# Antibody Fv variants against a bacterial Ni/Fe hydrogenase

Target, bacterial Ni/Fe hydrogenase: MTKVLLYGYGNPGRQDDGLGNAFIDRIEEWIKEEGLENIELDSNYQLNIEDAEAISNYDIAIFIDASVEEIDDFCVTKVSKESEIVYTTHAASPGYIYDLCIQIYGQAPPTFLVHIKGYEWAFKEGLTENGVANLEKAIEFMKPYLKSPEKLLGTEADPKPCYKA

Starting Fv, numbered sequentially along each chain: VH: QVQLVQSGAEVKKPGSSVKVSCKASGGFYSSRRIHWVRQAPGQGLEWIGRISTAIGTTNYNQKFKGRATITADKSTSTAYMELSSLRSEDTAVYYCARWGKYYVGPFEYWGQGTLVTVSS VL: QIQLTQSPSSLSASVGDRVTITCSASSSVDNIYWYQQKPGKAPKAWIYYTSNLQSGVPSRFSGSGSGTDYTLTISSLQPEDFATYYCQQHFDYPVTFGGGTKVEIK

Predicted complex (target, then binder):
Amino acid sequence: MTKVLLYGYGNPGRQDDGLGNAFIDRIEEWIKEEGLENIELDSNYQLNIEDAEAISNYDIAIFIDASVEEIDDFCVTKVSKESEIVYTTHAASPGYIYDLCIQIYGQAPPTFLVHIKGYEWAFKEGLTENGVANLEKAIEFMKPYLKSPEKLLGTEADPKPCYKA
Amino acid sequence: QVQLVQSGAEVKKPGSSVKVSCKASGGFYSSRRIHWVRQAPGQGLEWIGRISTAIGTTNYNQKFKGRATITADKSTSTAYMELSSLRSEDTAVYYCARWGKYYVGPFEYWGQGTLVTVSS
Amino acid sequence: QIQLTQSPSSLSASVGDRVTITCSASSSVDNIYWYQQKPGKAPKAWIYYTSNLQSGVPSRFSGSGSGTDYTLTISSLQPEDFATYYCQQHFDYPVTFGGGTKVEIK
Repeated sequence: MTKVLLYGYGNPGRQDDGLGNAFIDRIEEWIKEEGLENIELDSNYQLNIEDAEAISNYDIAIFIDASVEEIDDFCVTKVSKESEIVYTTHAASPGYIYDLCIQIYGQAPPTFLVHIKGYEWAFKEGLTENGVANLEKAIEFMKPYLKSPEKLLGTEADPKPCYKA
Repeated sequence: QVQLVQSGAEVKKPGSSVKVSCKASGGFYSSRRIHWVRQAPGQGLEWIGRISTAIGTTNYNQKFKGRATITADKSTSTAYMELSSLRSEDTAVYYCARWGKYYVGPFEYWGQGTLVTVSS
Repeated sequence: QIQLTQSPSSLSASVGDRVTITCSASSSVDNIYWYQQKPGKAPKAWIYYTSNLQSGVPSRFSGSGSGTDYTLTISSLQPEDFATYYCQQHFDYPVTFGGGTKVEIK
């Protein structure tokens, strides 16, 4: 049985920066209703170096985050080893966590990032209406993969590229 | 309704260990991170560490690393904090706490506190 | 680690006074959280994300600041505001609290 970590991160106190956390909150009930015991859920304000240990215990890791980038509604990319480390004191990326997992444990599971387009980022609570619409689309897209996660084990391409190839 | 219910007060001798429990009455789904904070008499608040209740990863204040062990039991929705090699300065009220609905922000929910007294 | 220094450590003031408590971080943080604690009780969340009042907190309380310097202000002190106030950061681990400011009514 393929063991999956689903990990949403961001600051819910900054409007759409909470989209990753909201993904986890919303998918939790569906996972319970479907009886998907192989899916572990977590959420946090940001990623930390101990998350490299966390992903090492799973067959697939899936991170969810809000995006400020010029993407349509959402995209789903396969994380690869970062060729360039942009380290600030407080920002760990999924690529950094993936690379650190390889450095410490010798390997890392196939790792993916769900990018959900956000719109407003002020220090106040509340997702935008358009952010929620994108969140719902991302959830519906991911459900077939969560029911049959082995589909992600053999893929080398992004499940939903952020732009046309 | 979220409640964090802690085990009762304890009196311990120097050099021994204490294990404080914290049961999340709504289960761990609303309590994904359990934090431990202590307060010595007349003193301020001191963060000990936290656990991810789903995946078991921990983060400790370096001051307590090596003496503090934080664990969680999913089947009982109970987190534990064990402090070893106790000293008189470890006398404090020990709290478990969690964030509200959001995964960052203030600790909105606190246990009632567990007084641990270390004396000979 | 990020150290938070509160000032003053204690103060005495009269009902109606304006009270200002400062919280200075050893390096920049994104936000400060404030707690009110009364004797014998667990801390209560009071202000989140620097300036937002928790539900039920009177409007005489306000928070402000950025970077390393943050304040909590009580515009007109009331008898029920007797308490110790703590600032806290989650920007970087370990989570740290300020040393507290005890507010006493004359």

All structures and outcomes here came from prediction rather than measurement, and real binding may differ.

## 1. Heavy R50H and I55R

Heavy R50H and I55R, in CDR-H2, reduced predicted binding relative to the starting template. Heavy Arg50 had formed a salt bridge with target Glu50, and heavy Ile55 had rested against target Ala54 and Tyr58. The mutant could not be placed reliably, but the shorter, mostly neutral histidine probably could not sustain that bridge.

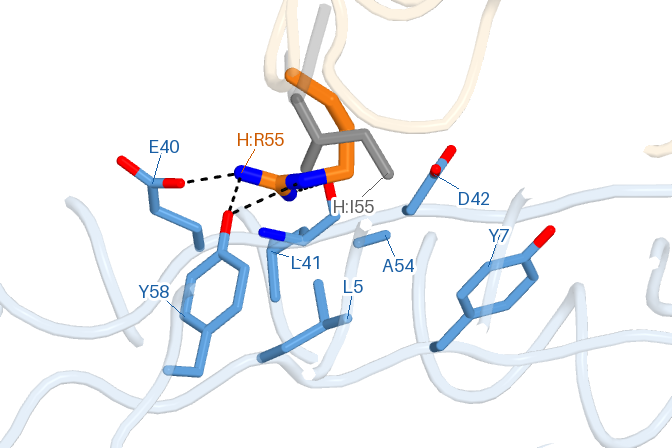
Heavy I55R near target Ala54 and Tyr58, with the old side chain gray, the new one orange and target residues blue. Each close-up shows one of several predicted models, with close polar atoms joined by dashes; a bond that most other predictions lack is treated as absent in the text.

## 2. Heavy Y103F and V104Y

With heavy Y103F and V104Y in CDR-H3, the Fv was predicted to bind more weakly. Heavy Tyr103 had contacted target Ser43, and heavy Val104 target Pro12 and Tyr45. No dependable pose emerged; tyrosine may have been too bulky for the valine's place.

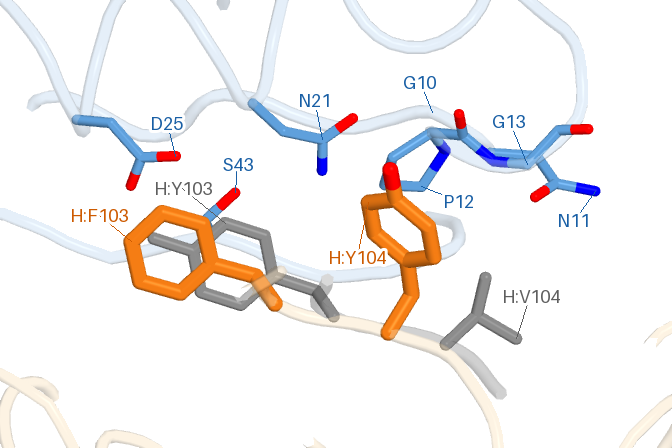
Heavy Y103F and V104Y, laid onto the template's pose, near target Pro12 and Ser43.

## 3. Heavy R33H and light F91V

Heavy R33H and light F91V greatly improved predicted binding. In CDR-H1, heavy His33 replaced a salt bridge to target Asp42 with a hydrogen bond. In CDR-L3, light Phe91 had leaned on target His90, whereas Val91 hydrogen-bonded through its backbone to target Gln46.

Light His90 also gained contact with target Tyr45, and light Tyr93 a hydrogen bond to target Asn44. Smaller side chains may have let the loops settle closer, though neither edit was tested alone. This mutant became the template.

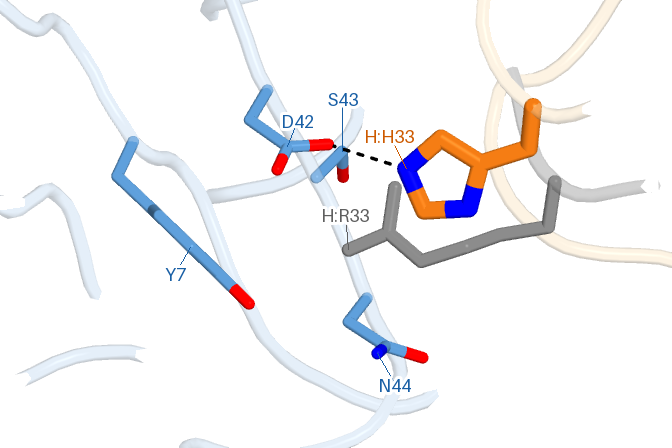
Heavy R33H beside target Asp42, Ser43 and Asn44.

## 4. Heavy T57I and light Y93D

The modelled interface deteriorated with heavy T57I and light Y93D. Heavy Ile57 kept the threonine's contact with target Ala54 and added Glu50 and Glu53, but heavy Arg50 lost its salt bridge. Light Asp93 gave up the tyrosine's hold on target Asn44 and Asn48, and its charge probably suited this acidic surface poorly.

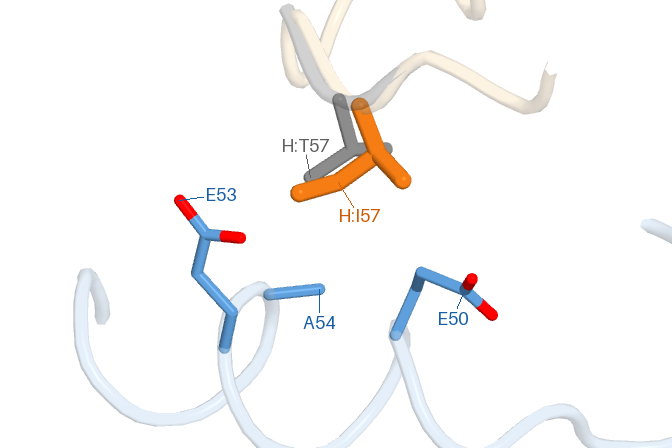
Heavy T57I beside target Glu50, Glu53 and Ala54.

## 5. Heavy Y103V and light Y49H

Heavy Y103V and light Y49H left predicted binding essentially unchanged. Heavy Tyr103 had lain against target Ile24 and Ser43, while valine only grazed Asp25. In CDR-L2, light His49 still met target Pro12 and Gly13 but no longer Glu125. The lost contacts seemed dispensable here, and the template was kept.

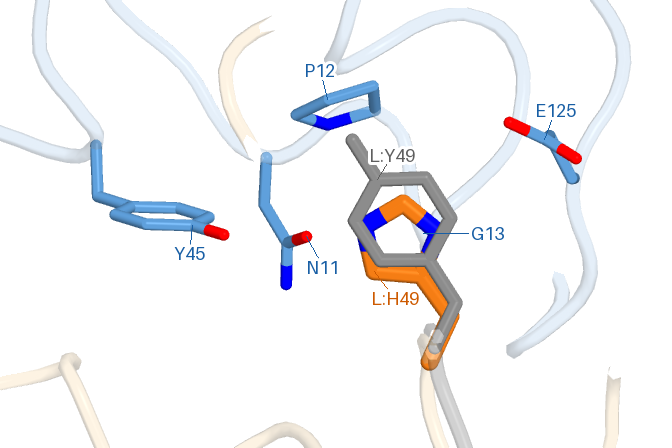
Light Y49H near target Pro12, Gly13 and Glu125.

## 6. Heavy R32Y and I55R

Together, heavy R32Y and I55R were predicted to be severely damaging. Heavy Arg32 had paired with target Glu28 in a salt bridge that tyrosine cannot make, and heavy Ile55 had touched target Asp42. With the mutant's placement uncertain, the cause stayed unresolved.

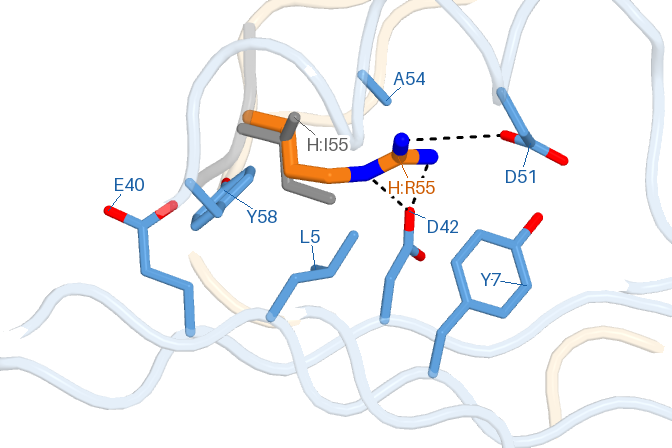
Heavy I55R near target Leu5, Asp42 and Ala54.

## 7. Heavy Y29F and T57Y

Predicted binding was sharply reduced by heavy Y29F and T57Y. Heavy Phe29 did not keep the tyrosine's contacts with target Glu28 and Lys32, although heavy Phe28 took them up. Heavy Tyr57 met target Glu53 instead of Ala54, while heavy Arg50 lost its bridge to target Glu50 and heavy Asn59 its packing there. The large ring may have displaced CDR-H2.

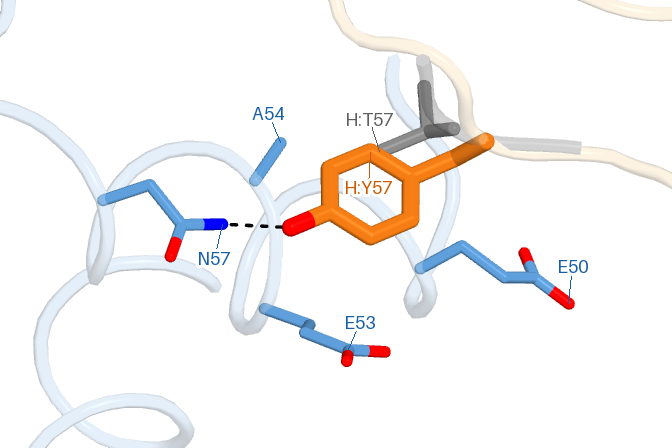
Heavy T57Y beside target Glu50, Glu53 and Ala54.

## 8. Heavy R32L and N59Y

Heavy R32L and N59Y were predicted to diminish binding. Heavy Leu32 offered no lasting contact in place of the salt bridge to target Glu28. Heavy Tyr59 still lay against target Glu50 but lacked the asparagine's hydrogen bond, and the heavy Arg50 bridge disappeared too. Depriving two carboxylates of polar partners was a plausible cause.

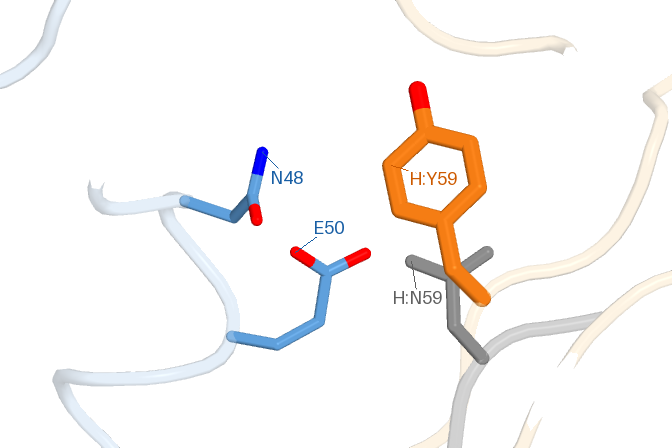
Heavy N59Y near target Asn48 and Glu50.

## 9. Heavy W99A and Y102F

The mutant carrying heavy W99A and Y102F was predicted to bind much more tightly. Heavy Trp99 had only brushed target Ser43 and Asn44, and alanine made no stable contact. Heavy Tyr102 had skimmed target Asp25 and Glu125, whereas phenylalanine settled against Asp25.

Heavy Tyr103 gained contact with target Asp42, light Val91 with target Tyr45, and light Asn31 hydrogen-bonded to the target Gly13 backbone, although light Tyr48 left target Glu125. Less bulk in CDR-H3 may have let neighbouring residues fit better. Both edits were carried into the new template.

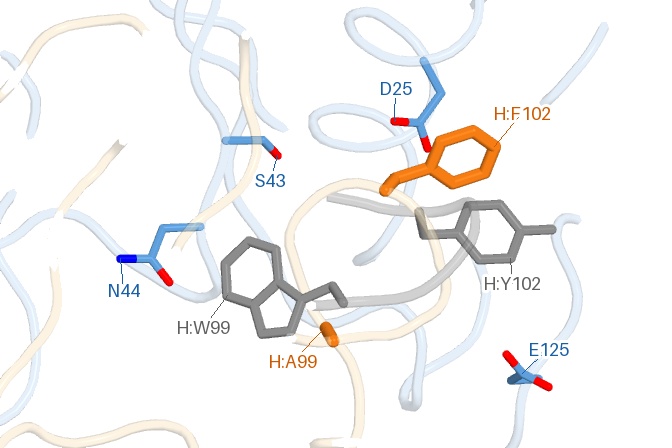
Heavy W99A and Y102F with target Asp25, Ser43, Asn44 and Glu125.

## 10. Heavy I55K and G105A

With heavy I55K and G105A, the modelled interface deteriorated badly. Heavy Lys55 retained the isoleucine's contacts with target Leu5 and Asp42 and added salt bridges to Asp42 and Asp51. However, heavy Ala105 lost the glycine's backbone hydrogen bond to target Tyr45, and CDR-L1 lost bonds to target Asn11 and Gly13. The loop may have needed glycine's small size or flexibility.

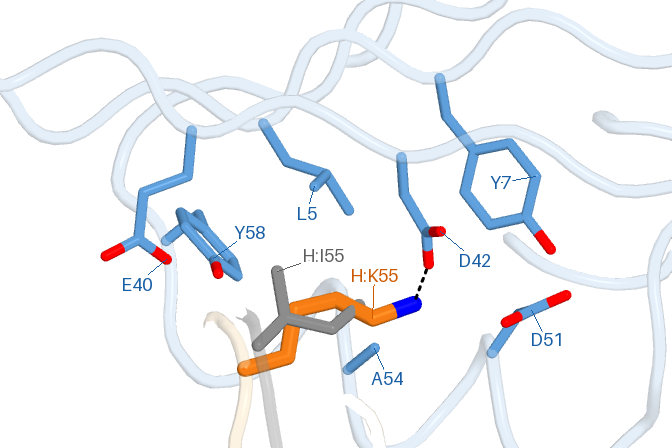
Heavy I55K among target Leu5, Asp42 and Asp51.

## 11. Heavy V104M and G105E

Heavy V104M and G105E greatly reduced predicted binding. Heavy Met104 kept the valine's contacts with target Pro12 and Tyr45 but not Asn44. Heavy Glu105 lacked the backbone bond to target Tyr45, and light Asn31 again lost its bond to target Gly13. This repetition pointed to the glycine without isolating it.

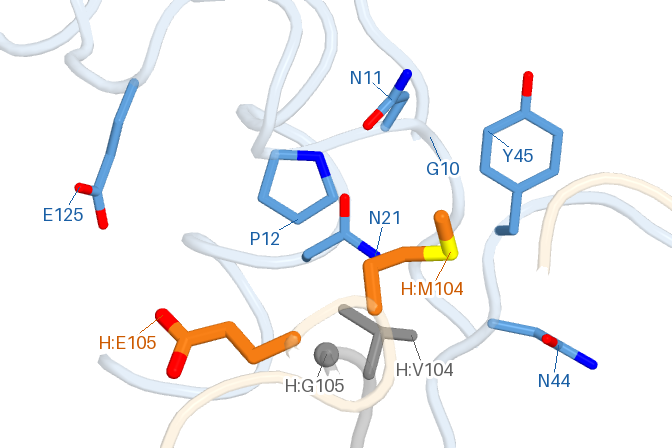
Heavy V104M and G105E near target Pro12, Asn44 and Tyr45.

## 12. Heavy S31F and light N52K

Heavy S31F and light N52K were predicted to be tolerated, without displacing the template. Heavy Phe31 lost the serine's contact with target Leu41, and light residue 52 scarcely reached target Glu125 in either form. Heavy Arg50 lost its salt bridge while heavy Arg32 gained one to target Glu28, perhaps in compensation.

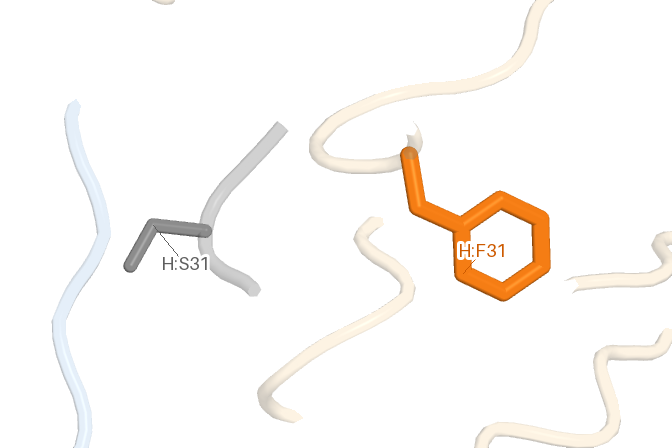
Heavy S31F, with the template laid onto the mutant's pose and no target residue close enough to draw.

## 13. Light Y49R and Y93F

After light Y49R and Y93F, the Fv was predicted to bind far more weakly. Light Tyr49 had covered target Pro12, Gly13 and Glu125, and light Tyr93 had touched target Asn48 and hydrogen-bonded to Asn44. Losing the first ring or the second's hydroxyl may have mattered, but there was no trustworthy pose to check.

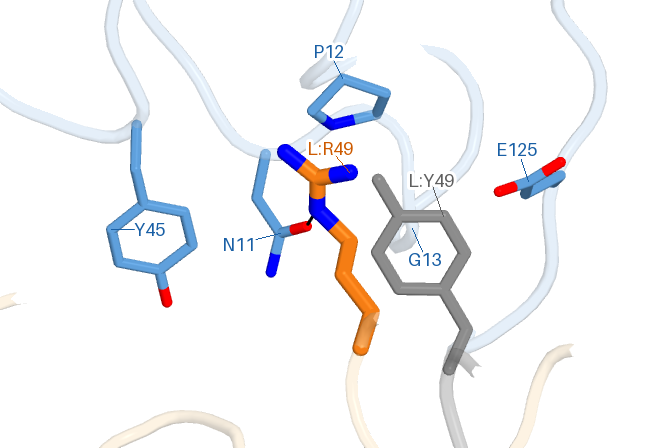
Light Y49R near target Pro12, Gly13 and Glu125.

## 14. Heavy S52R and F102H

Heavy S52R and F102H were predicted to be highly damaging. Heavy Arg52 exchanged the serine's hydrogen bond to target Asp42 for salt bridges with Asp42, Glu50 and Asp51. Heavy His102 stayed against target Asp25 and added a hydrogen bond. Yet heavy His33 lost its contacts with target Ser43 and Asn44, suggesting that the long arginine disturbed a close fit.

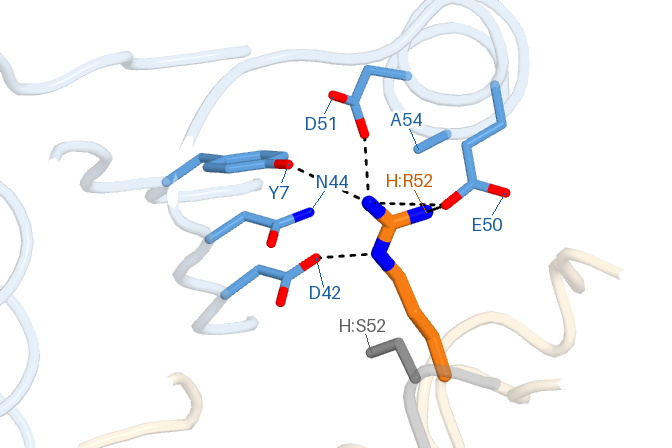
Heavy S52R among target Tyr7, Asp42, Glu50 and Asp51.

## 15. Heavy T58H and Y103S

Predicted binding was reduced with heavy T58H and Y103S. Heavy residue 58 remained at the fringe of target Glu50. Heavy Tyr103 had spanned target Ile24, Asp42 and Ser43 and hydrogen-bonded to Glu28, whereas serine hardly reached the surface. Since valine was tolerated in mutant 5, either serine was too small and polar or the ring mattered more in this template, if this edit was the cause.

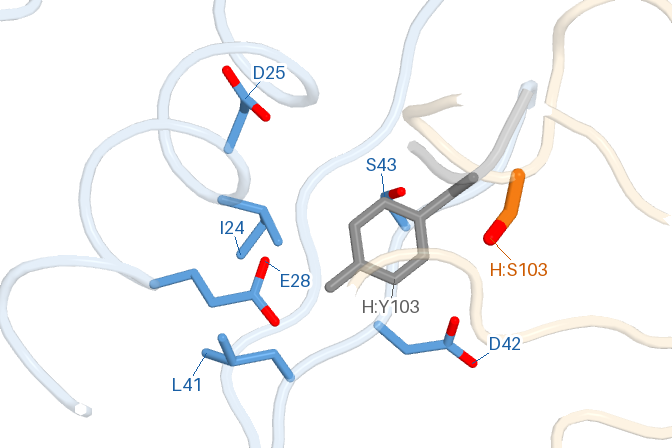
Heavy Y103S near target Ile24, Glu28, Asp42 and Ser43.

## 16. Heavy I55R and T58H

Combining heavy I55R and T58H was predicted to diminish binding greatly. Heavy Arg55 traded the isoleucine's contact with target Leu5 for Tyr58 and formed a salt bridge with Asp42, while heavy His58 stayed peripheral. Heavy Ser52 lost its hydrogen bond to target Asp42, possibly through competition from the arginine.

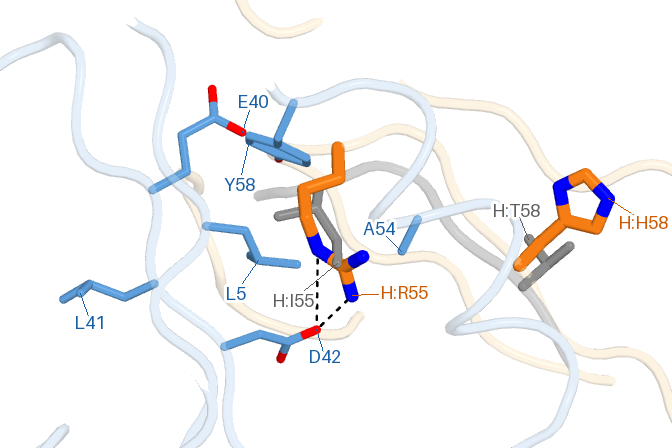
Heavy I55R and T58H with target Leu5, Asp42 and Tyr58.

## What the predictions favored

Mutant 9 ranked highest, with predicted binding far above that of the starting Fv. It carried heavy R33H, W99A and Y102F and light F91V.

Final sequence: VH: QVQLVQSGAEVKKPGSSVKVSCKASGGFYSSRHIHWVRQAPGQGLEWIGRISTAIGTTNYNQKFKGRATITADKSTSTAYMELSSLRSEDTAVYYCARAGKFYVGPFEYWGQGTLVTVSS VL: QIQLTQSPSSLSASVGDRVTITCSASSSVDNIYWYQQKPGKAPKAWIYYTSNLQSGVPSRFSGSGSGTDYTLTISSLQPEDFATYYCQQHVDYPVTFGGGTKVEIK

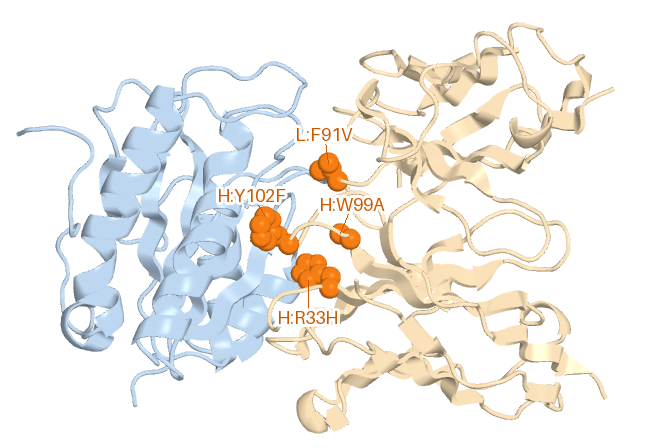
The final complex, with the target pale blue, the binder pale orange and side chains that differ from the start as orange spheres.

The predictions favored compact polar side chains, heavy His33 and Ser52, at target Asp42, with hydrophobic heavy Ile55 alongside. Heavy Arg50 and Asn59 supplied a charge and a hydrogen bond to target Glu50. Around target Tyr45, the preference was for modest bulk: heavy Val104, heavy Gly105 and light Val91. Aromatic rings suited heavy 102 and 103 and light 49 and 93, where they lay against the target, while the best design had alanine at heavy 99.

The changes to avoid, each seen only in paired edits, were long cationic side chains at heavy 52 or 55 and replacement of heavy Gly105 or light Tyr93. Although the site was acidic, extra salt bridges did not ensure better predicted binding, and the models appeared to favor a close fit that preserved the surrounding hydrogen bonds.